The target is a DUF433 domain-containing protein from Thermoproteota.

Target sequence: MPVVKTPGVLGGSARIEGTRIAVWMIVSLIRSGWTVEQILEEYPGLTREQVEEALAYYEEHRDEVDGEIERADELWEIGKRHSEADLRAREAEEALRRALREAG

Starting binder: MKKKRKKLRKKLVKQMKKLKKELGKKYDLSEKQLEKAEKEALNYIGGIVINYSGLVNDGFTDEDLADELEPQARRIFHEAKQ

This is the structural model for those sequences.
């Protein structure tokens, strides 16, 4: 049906044919509490049939799609840890500079 | 690879800022909501950039990574309204 895999497109992820929108992206939105209507509003090039076909694909390929969502979640976590570490480093440097200035 | 990571980050940040402008207007987001959403989007971008070598080895192009950012950024700004 309208779900295809193409080497070199979205890392070979299952996607809606004719788009660069992967099945895992649609599933991720649904998991976050989005309705199909909200998805169609944000992606006006998609039809309800295309979104429903992506969800049907997920029902038959859960391990594959869940793995792709887990990869995306890991990217979020890694980026968050890096950003928090950078903030703490800057705060510590600011505190040290202030302390040195006040001691001098 | 360091130069490619810097180029990719610039591309993804530019893309996110276009979406921020579009979606901030669409959802009537406050400055505080926009700042929070942008920070979350930058976290995701950071994760992509840090893992760039692995993503390229898995067959993702820079264009693929921009396409993966798009729905995540849209979700982040949509949810900032909450």
């Amino acid at each position: 049906m309208p779900v295809v895999k193409t080497p070199g497109v979205l890392g070979g992820s299952a996607r809606i044919e004719g788009t660069r929108i992967a099945v895992w992206m649609i599933v991720s939105l649904i998991r976050s509490g989005w309705t199909v209507e909200q998805i169609l509003e944000e992606y006006p090039g998609l039809t309800r049939e295309q979104v429903e076909e992506a969800l049907a694909y997920y029902e038959e390929h859960r391990d594959e799609v869940d793995g792709e969502i887990e990869r995306a979640d890991e990217l979020w976590e890694i980026g968050k840890r890096h950003s928090e570490a950078d903030l703490r480093a800057r705060e510590a440097e600011e505190a040290l500079r202030r302390a040195l200035r006040e001691a001098g | 690879m360091k130069k490619k990571r810097k180029k990719l980050r610039k591309k993804l940040v530019k893309q996110m800022k276009k979406l921020k402008k579009e979606l901030g207007k669409k959802y009537d987001l406050s400055e505080k909501q926009l700042e929070k959403a942008e920070k979350e989007a930058l976290n995701y971008i950071g994760g992509i950039v840090i893992n760039y070598s692995g993503l390229v080895n898995d067959g993702f192009t820079d264009e693929d990574l921009a396409d993966e950012l798009e729905p995540q950024a849209r979700r982040i700004f949509h949810e900032a309204k909450q």

All structures and outcomes here are computed, by predicting each complex and assessing its interface, and none is measured.

## Design 1: position 43

What happens when the binder's asparagine 43, in its second helix, is mutated to tyrosine?

Result: The modelled interface improves. Asn43 rests on the target's Gly79 and Lys80, whereas Tyr43 also reaches Trp76 and Ser83. A broad ring probably covers the helix surface that glycine leaves open. The binder's Glu40 also gains a hydrogen bond to target Trp76. This design becomes the baseline.

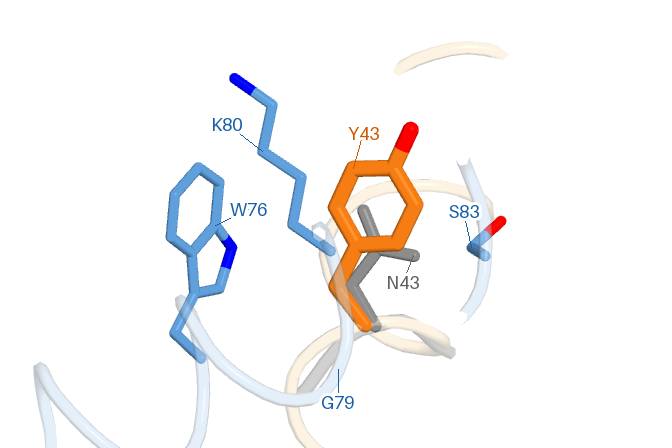
Asparagine 43 (old, gray) to tyrosine (new, orange), with target Trp76, Gly79, Lys80 and Ser83 in blue. Only one of the repeated predictions is pictured each time, with dashes for its possible hydrogen bonds; the text goes by what most predictions agree on, which may be fewer bonds.

## Design 2: positions 64, 74 and 75

In the binder's third helix, what if we change aspartate 64 to asparagine, arginine 74 to valine and arginine 75 to tyrosine?

Result: The modelled interface deteriorates sharply, and no reliable pose emerges. In the baseline, Asp64 and Arg74 form salt bridges with target Arg20 and Glu42 respectively, while Arg75 lies against target Leu29 and Ser32. Removing these charges may cost the helix its anchors, but no single mutation can be blamed.

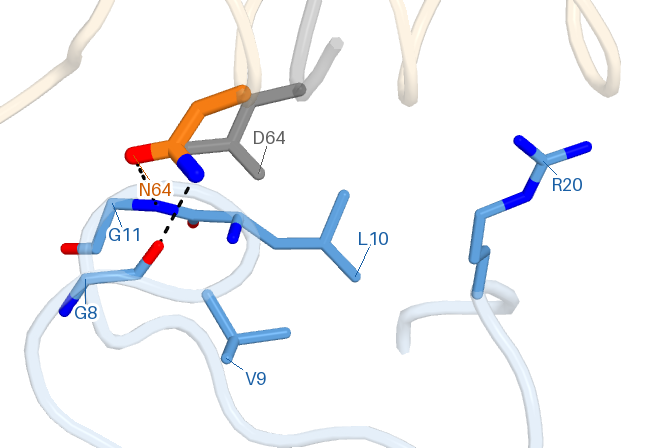
Aspartate 64 to asparagine, with target Leu10, Gly11 and Arg20.

## Design 3: positions 50, 67 and 74

How does the binder fare with isoleucine 50 to threonine, aspartate 67 to asparagine and arginine 74 to glutamate?

Result: Together they are expected to hurt. Thr50 still meets target Ile78 and His82, but neutral Asn67 gives up the salt bridge to target Arg20. Glu74 exchanges a salt bridge with target Glu42 for a hydrogen bond to Trp34. The lost charge pairs are a plausible cause.

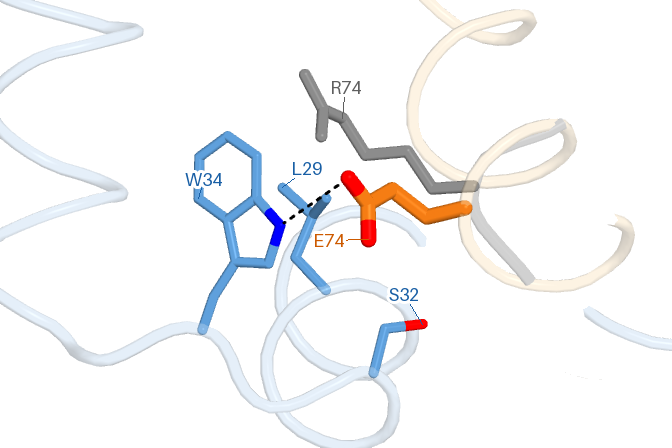
Arginine 74 to glutamate near target Leu29, Ser32 and Trp34, with the old binder overlaid on the new pose.

## Design 4: positions 40, 71 and 78

What about the binder's glutamate 40 to glutamine, proline 71 to phenylalanine and histidine 78 to arginine?

Result: The modelled interface improves greatly. Gln40 keeps a hydrogen bond to target Trp76. In the third helix, where Pro71 touched only Met25, Phe71 spreads across the target's hydrophobic Trp24, Met25 and Leu29. Arg78 retains histidine's contact with target Trp34 and adds salt bridges to Glu41 and Glu42. Any of these could contribute, and all pass into the new baseline.

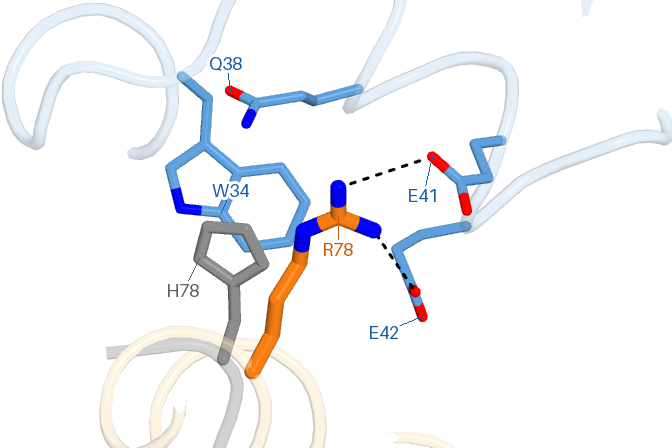
Histidine 78 to arginine, with target Trp34, Gln38, Glu41 and Glu42.

## Design 5: position 60

Does it matter if phenylalanine 60, in a binder loop, becomes tyrosine?

Result: The prediction is essentially unchanged. Both rings sit against target Leu10, Gly11 and Arg71. The hydroxyl adds a hydrogen bond to that arginine, perhaps only replacing bonds to water. The baseline keeps Phe60.

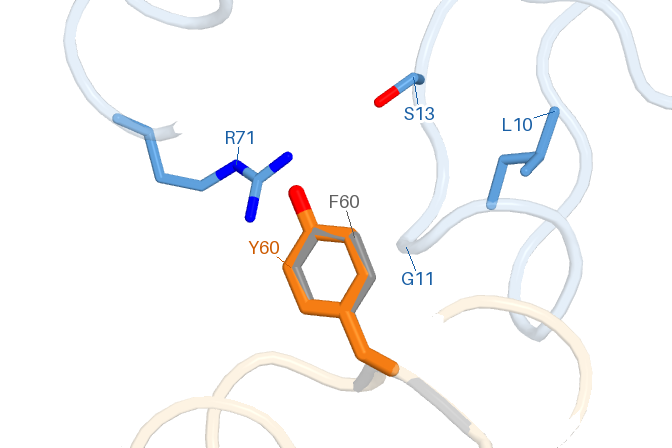
Phenylalanine 60 to tyrosine, with target Leu10, Gly11 and Arg71.

## Design 6: positions 27, 47 and 71

What follows from changing the binder's tyrosine 27 to lysine, glycine 47 to isoleucine and phenylalanine 71 to valine?

Result: These are expected to hurt badly, and the binder finds no dependable placement. In the baseline, Tyr27 hydrogen-bonds to target Glu42, and Gly47 just grazes target Leu75, Ile78 and Gly79. Isoleucine might crowd that helix, and valine might cover too little of Phe71's hydrophobic patch, but we cannot separate the effects.

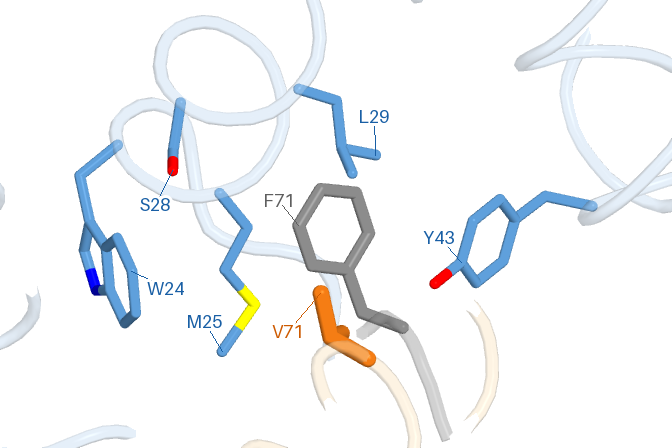
Phenylalanine 71 to valine, with target Trp24, Met25 and Leu29.

## Design 7: position 78

What if the binder's arginine 78 to histidine mutation is made alone, restoring the starting residue?

Result: The modelled interface holds steady. His78 still leans on target Trp34, though the salt bridges to Glu41 and Glu42 disappear. This suggests that Design 4 owes its gain mainly to Phe71, Gln40 or both. Arg78 stays in the baseline.

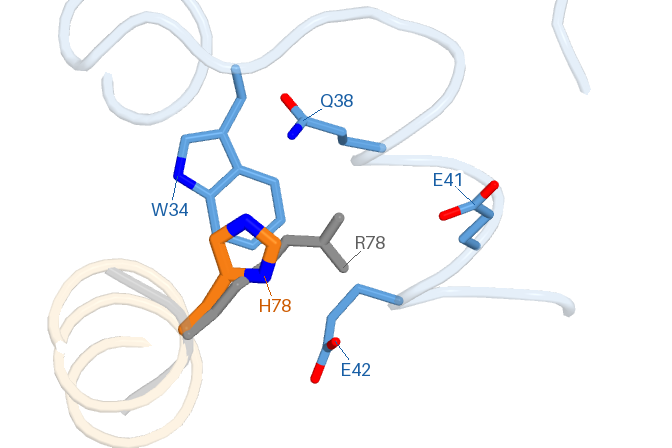
Arginine 78 to histidine, with target Trp34, Glu41 and Glu42.

## Design 8: position 60

Back in the binder's loop, what does phenylalanine 60 to serine do?

Result: There is a large deterioration in the modelled interface. The ring lay against target Leu10, Gly11 and Arg71, while little Ser60 makes no lasting contact. Since tyrosine is tolerated, the position appears to need a ring's bulk.

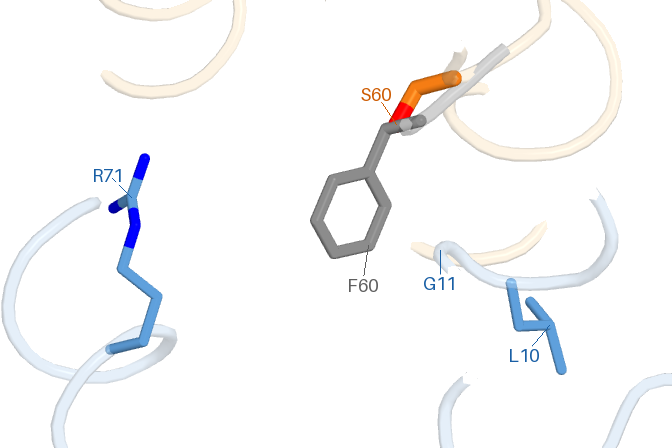
Phenylalanine 60 to serine, with target Leu10, Gly11 and Arg71.

## Design 9: position 43

How does the model respond to the binder's tyrosine 43 to phenylalanine?

Result: The mutation is expected neither to help nor to hurt. Phe43 covers the same target residues, Trp76, Gly79, Lys80 and Ser83, so tyrosine's benefit seems to come from its ring rather than its hydroxyl. The baseline retains Tyr43.

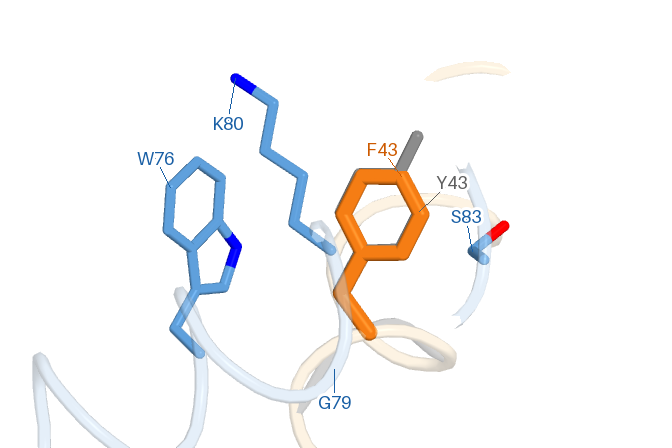
Tyrosine 43 to phenylalanine, with target Trp76, Gly79, Lys80 and Ser83.

## Design 10: positions 64, 75 and 79

Along the binder's third helix, what comes of aspartate 64 to serine, arginine 75 to leucine and glutamate 79 to phenylalanine?

Result: The modelled interface deteriorates severely. Ser64 still touches target Leu10, but loses aspartate's salt bridge to Arg20 and its hydrogen bonds to the Leu10 and Gly11 backbone. Phe79 cannot make glutamate's hydrogen bonds to target Ser32 and Trp34. Leu75 keeps target Leu29 and adds Trp34, apparently too little to offset the polar losses.

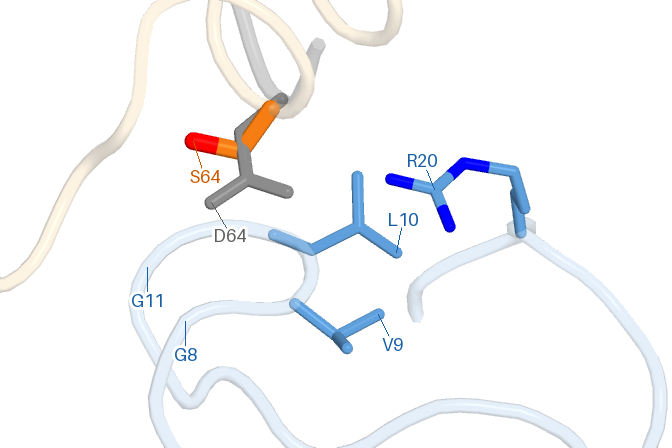
Aspartate 64 to serine, with target Leu10, Gly11 and Arg20.

## Design 11: position 68

In the same binder helix, what is the effect of glutamate 68 to serine?

Result: It is expected to hurt. Glu68 rests on target Trp24 and forms a salt bridge with target Arg71, whereas Ser68 only brushes Trp24 and Met25. The binder's Asp58 takes over the pairing with that arginine, so the lost packing may be what matters.

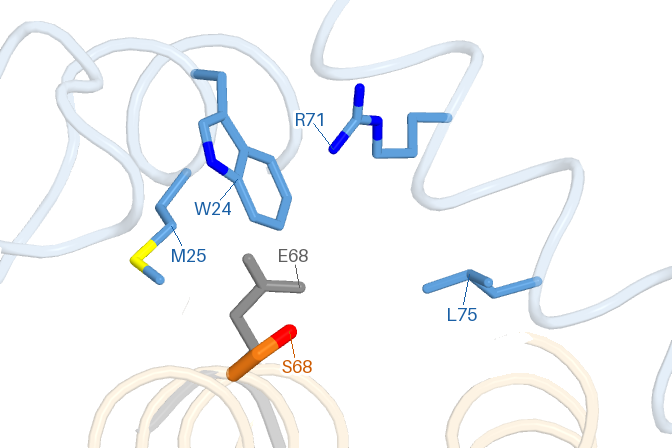
Glutamate 68 to serine, with target Trp24, Met25 and Arg71.

## Design 12: position 27

And tyrosine 27 to phenylalanine, in the binder's first helix?

Result: Little changes in the prediction. Without a hydroxyl, Phe27 loses the hydrogen bond to target Glu42 and hardly meets it. That bond looks dispensable by itself, and the baseline stands.

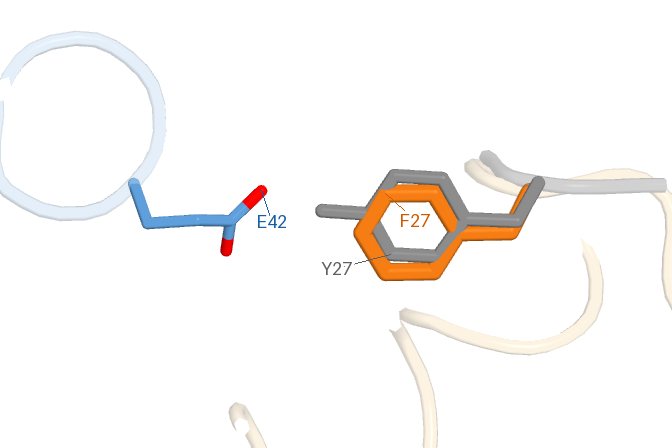
Tyrosine 27 to phenylalanine, with target Glu42.

## Design 13: position 63

What happens if we reverse a charge in the binder's third helix, with glutamate 63 to lysine?

Result: The modelled interface fares about as well as before. A salt bridge with target Arg20 gives way to like charges side by side, although packing persists. Perhaps the binder's Asp64 and Asp67 already satisfy that arginine. Glu63 remains in the baseline.

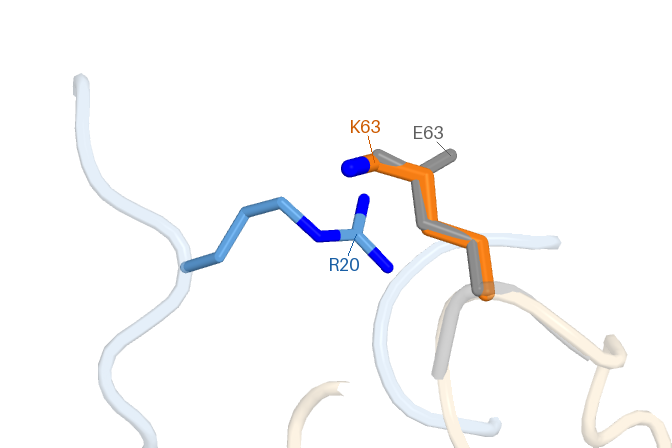
Glutamate 63 to lysine, with target Arg20.

## Design 14: position 43

What does a larger ring do, with the binder's tyrosine 43 to tryptophan?

Result: The prediction stays level, so the baseline is unchanged. Trp43 keeps target Gly79 and Lys80 but leaves Trp76 and Ser83, and the binder's Gln40 loses its hydrogen bond. These contacts resemble asparagine's, so they do not explain why tryptophan matches tyrosine.

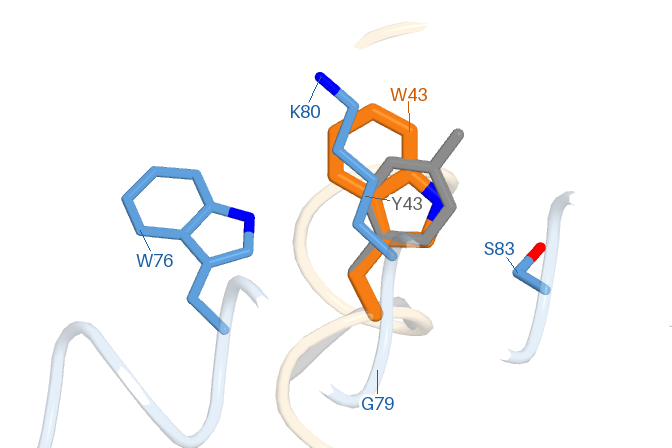
Tyrosine 43 to tryptophan, with target Trp76, Gly79, Lys80 and Ser83.

## Design 15: positions 43, 50 and 75

What if the binder takes tyrosine 43 to asparagine, isoleucine 50 to proline and arginine 75 to asparagine?

Result: The combination is expected to hurt considerably. Asn43 touches only target Gly79, undoing Design 1. Pro50 keeps target His82 but loses Ile78, and proline may distort the second helix. Asn75 trades packing on target Leu29 for a hydrogen bond to Trp34. The damage may well be shared.

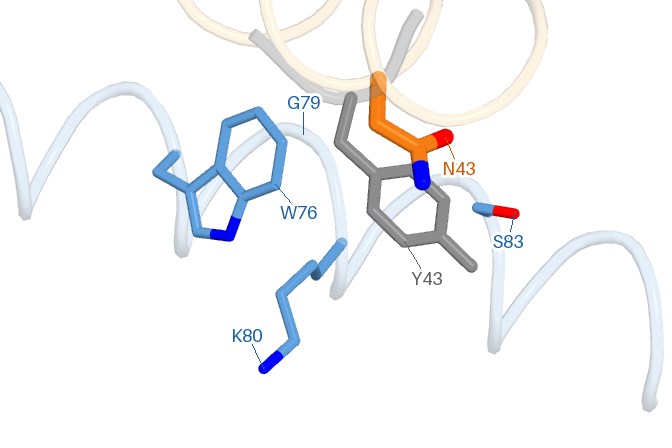
Tyrosine 43 to asparagine, with target Trp76, Gly79, Lys80 and Ser83.

## Design 16: position 68

How does the binder's glutamate 68 to valine compare with the baseline?

Result: The modelled interface comes out much the same. Val68 keeps the packing on target Trp24, and binder Asp58 again takes up the salt bridge to target Arg71. Set beside serine, this suggests that covering Trp24 matters more than charge here. The baseline keeps Glu68.

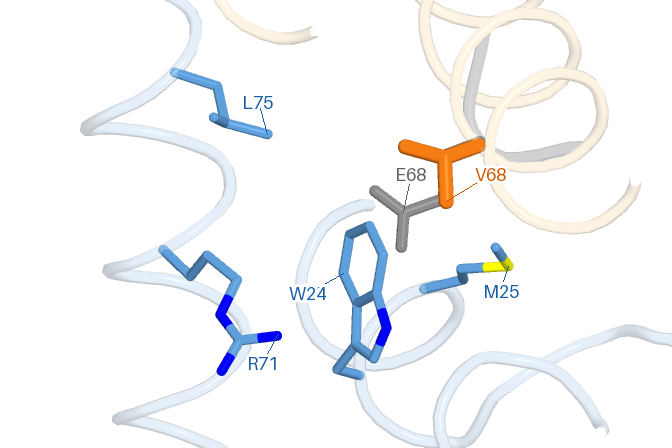
Glutamate 68 to valine, with target Trp24 and Arg71.

## Design 17: positions 27, 43 and 68

What happens when the binder combines tyrosine 27 to phenylalanine, tyrosine 43 to arginine and glutamate 68 to valine?

Result: The modelled interface deteriorates markedly. Phe27 and Val68 make the contacts they made when each was tolerated alone. Arg43 keeps only target Gly79 and brings a positive charge where the ring met Lys80. It is the likeliest cause, though the mutations may compound one another.

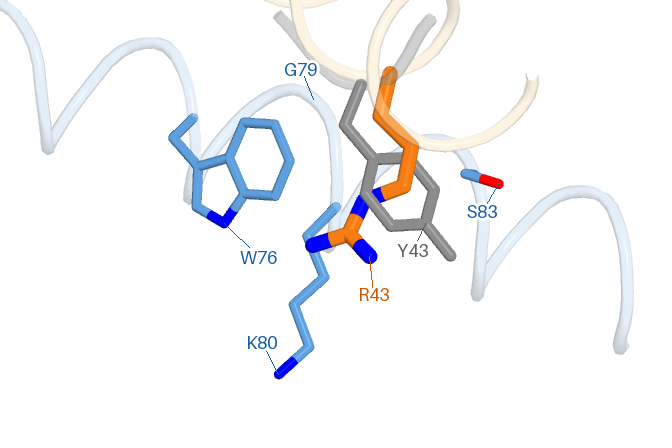
Tyrosine 43 to arginine, with target Trp76, Gly79, Lys80 and Ser83.

## What this target wants

The best design overall is Design 4, which carries Gln40, Tyr43, Phe71 and Arg78. Its interface is confidently predicted and greatly improved over the start.

Final binder: MKKKRKKLRKKLVKQMKKLKKELGKKYDLSEKQLEKAEKQALYYIGGIVINYSGLVNDGFTDEDLADELEFQARRIFREAKQ

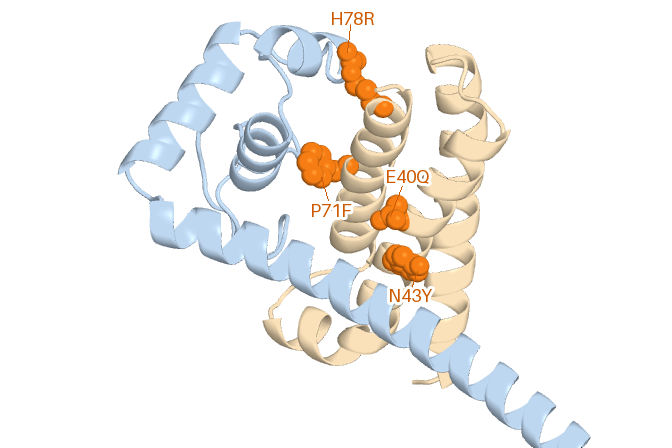
The final complex, with the target pale blue, the binder pale orange and side chains that differ from the start as orange spheres.

The predictions favor aromatic rings at binder position 43, over target Gly79 and Lys80, and at position 60, against target Leu10, Gly11 and Arg71. Position 68 appears to need enough side chain to cover target Trp24, with glutamate or valine serving. Phe71, on the target's Trp24, Met25 and Leu29, also looks valuable, though it is never tested alone.

With less certainty, since these change only in groups, the predictions favor keeping the binder's Asp64 and Asp67 beside target Arg20, Glu79 beside target Ser32 and Trp34, and Gly47, Ile50, Arg74 and Arg75 as they are. The polar bonds from binder positions 27, 63 and 78 each seem optional.

The predictions argue against serine at 60 or 68, asparagine and probably arginine at 43, and removing several charges from the third helix at once.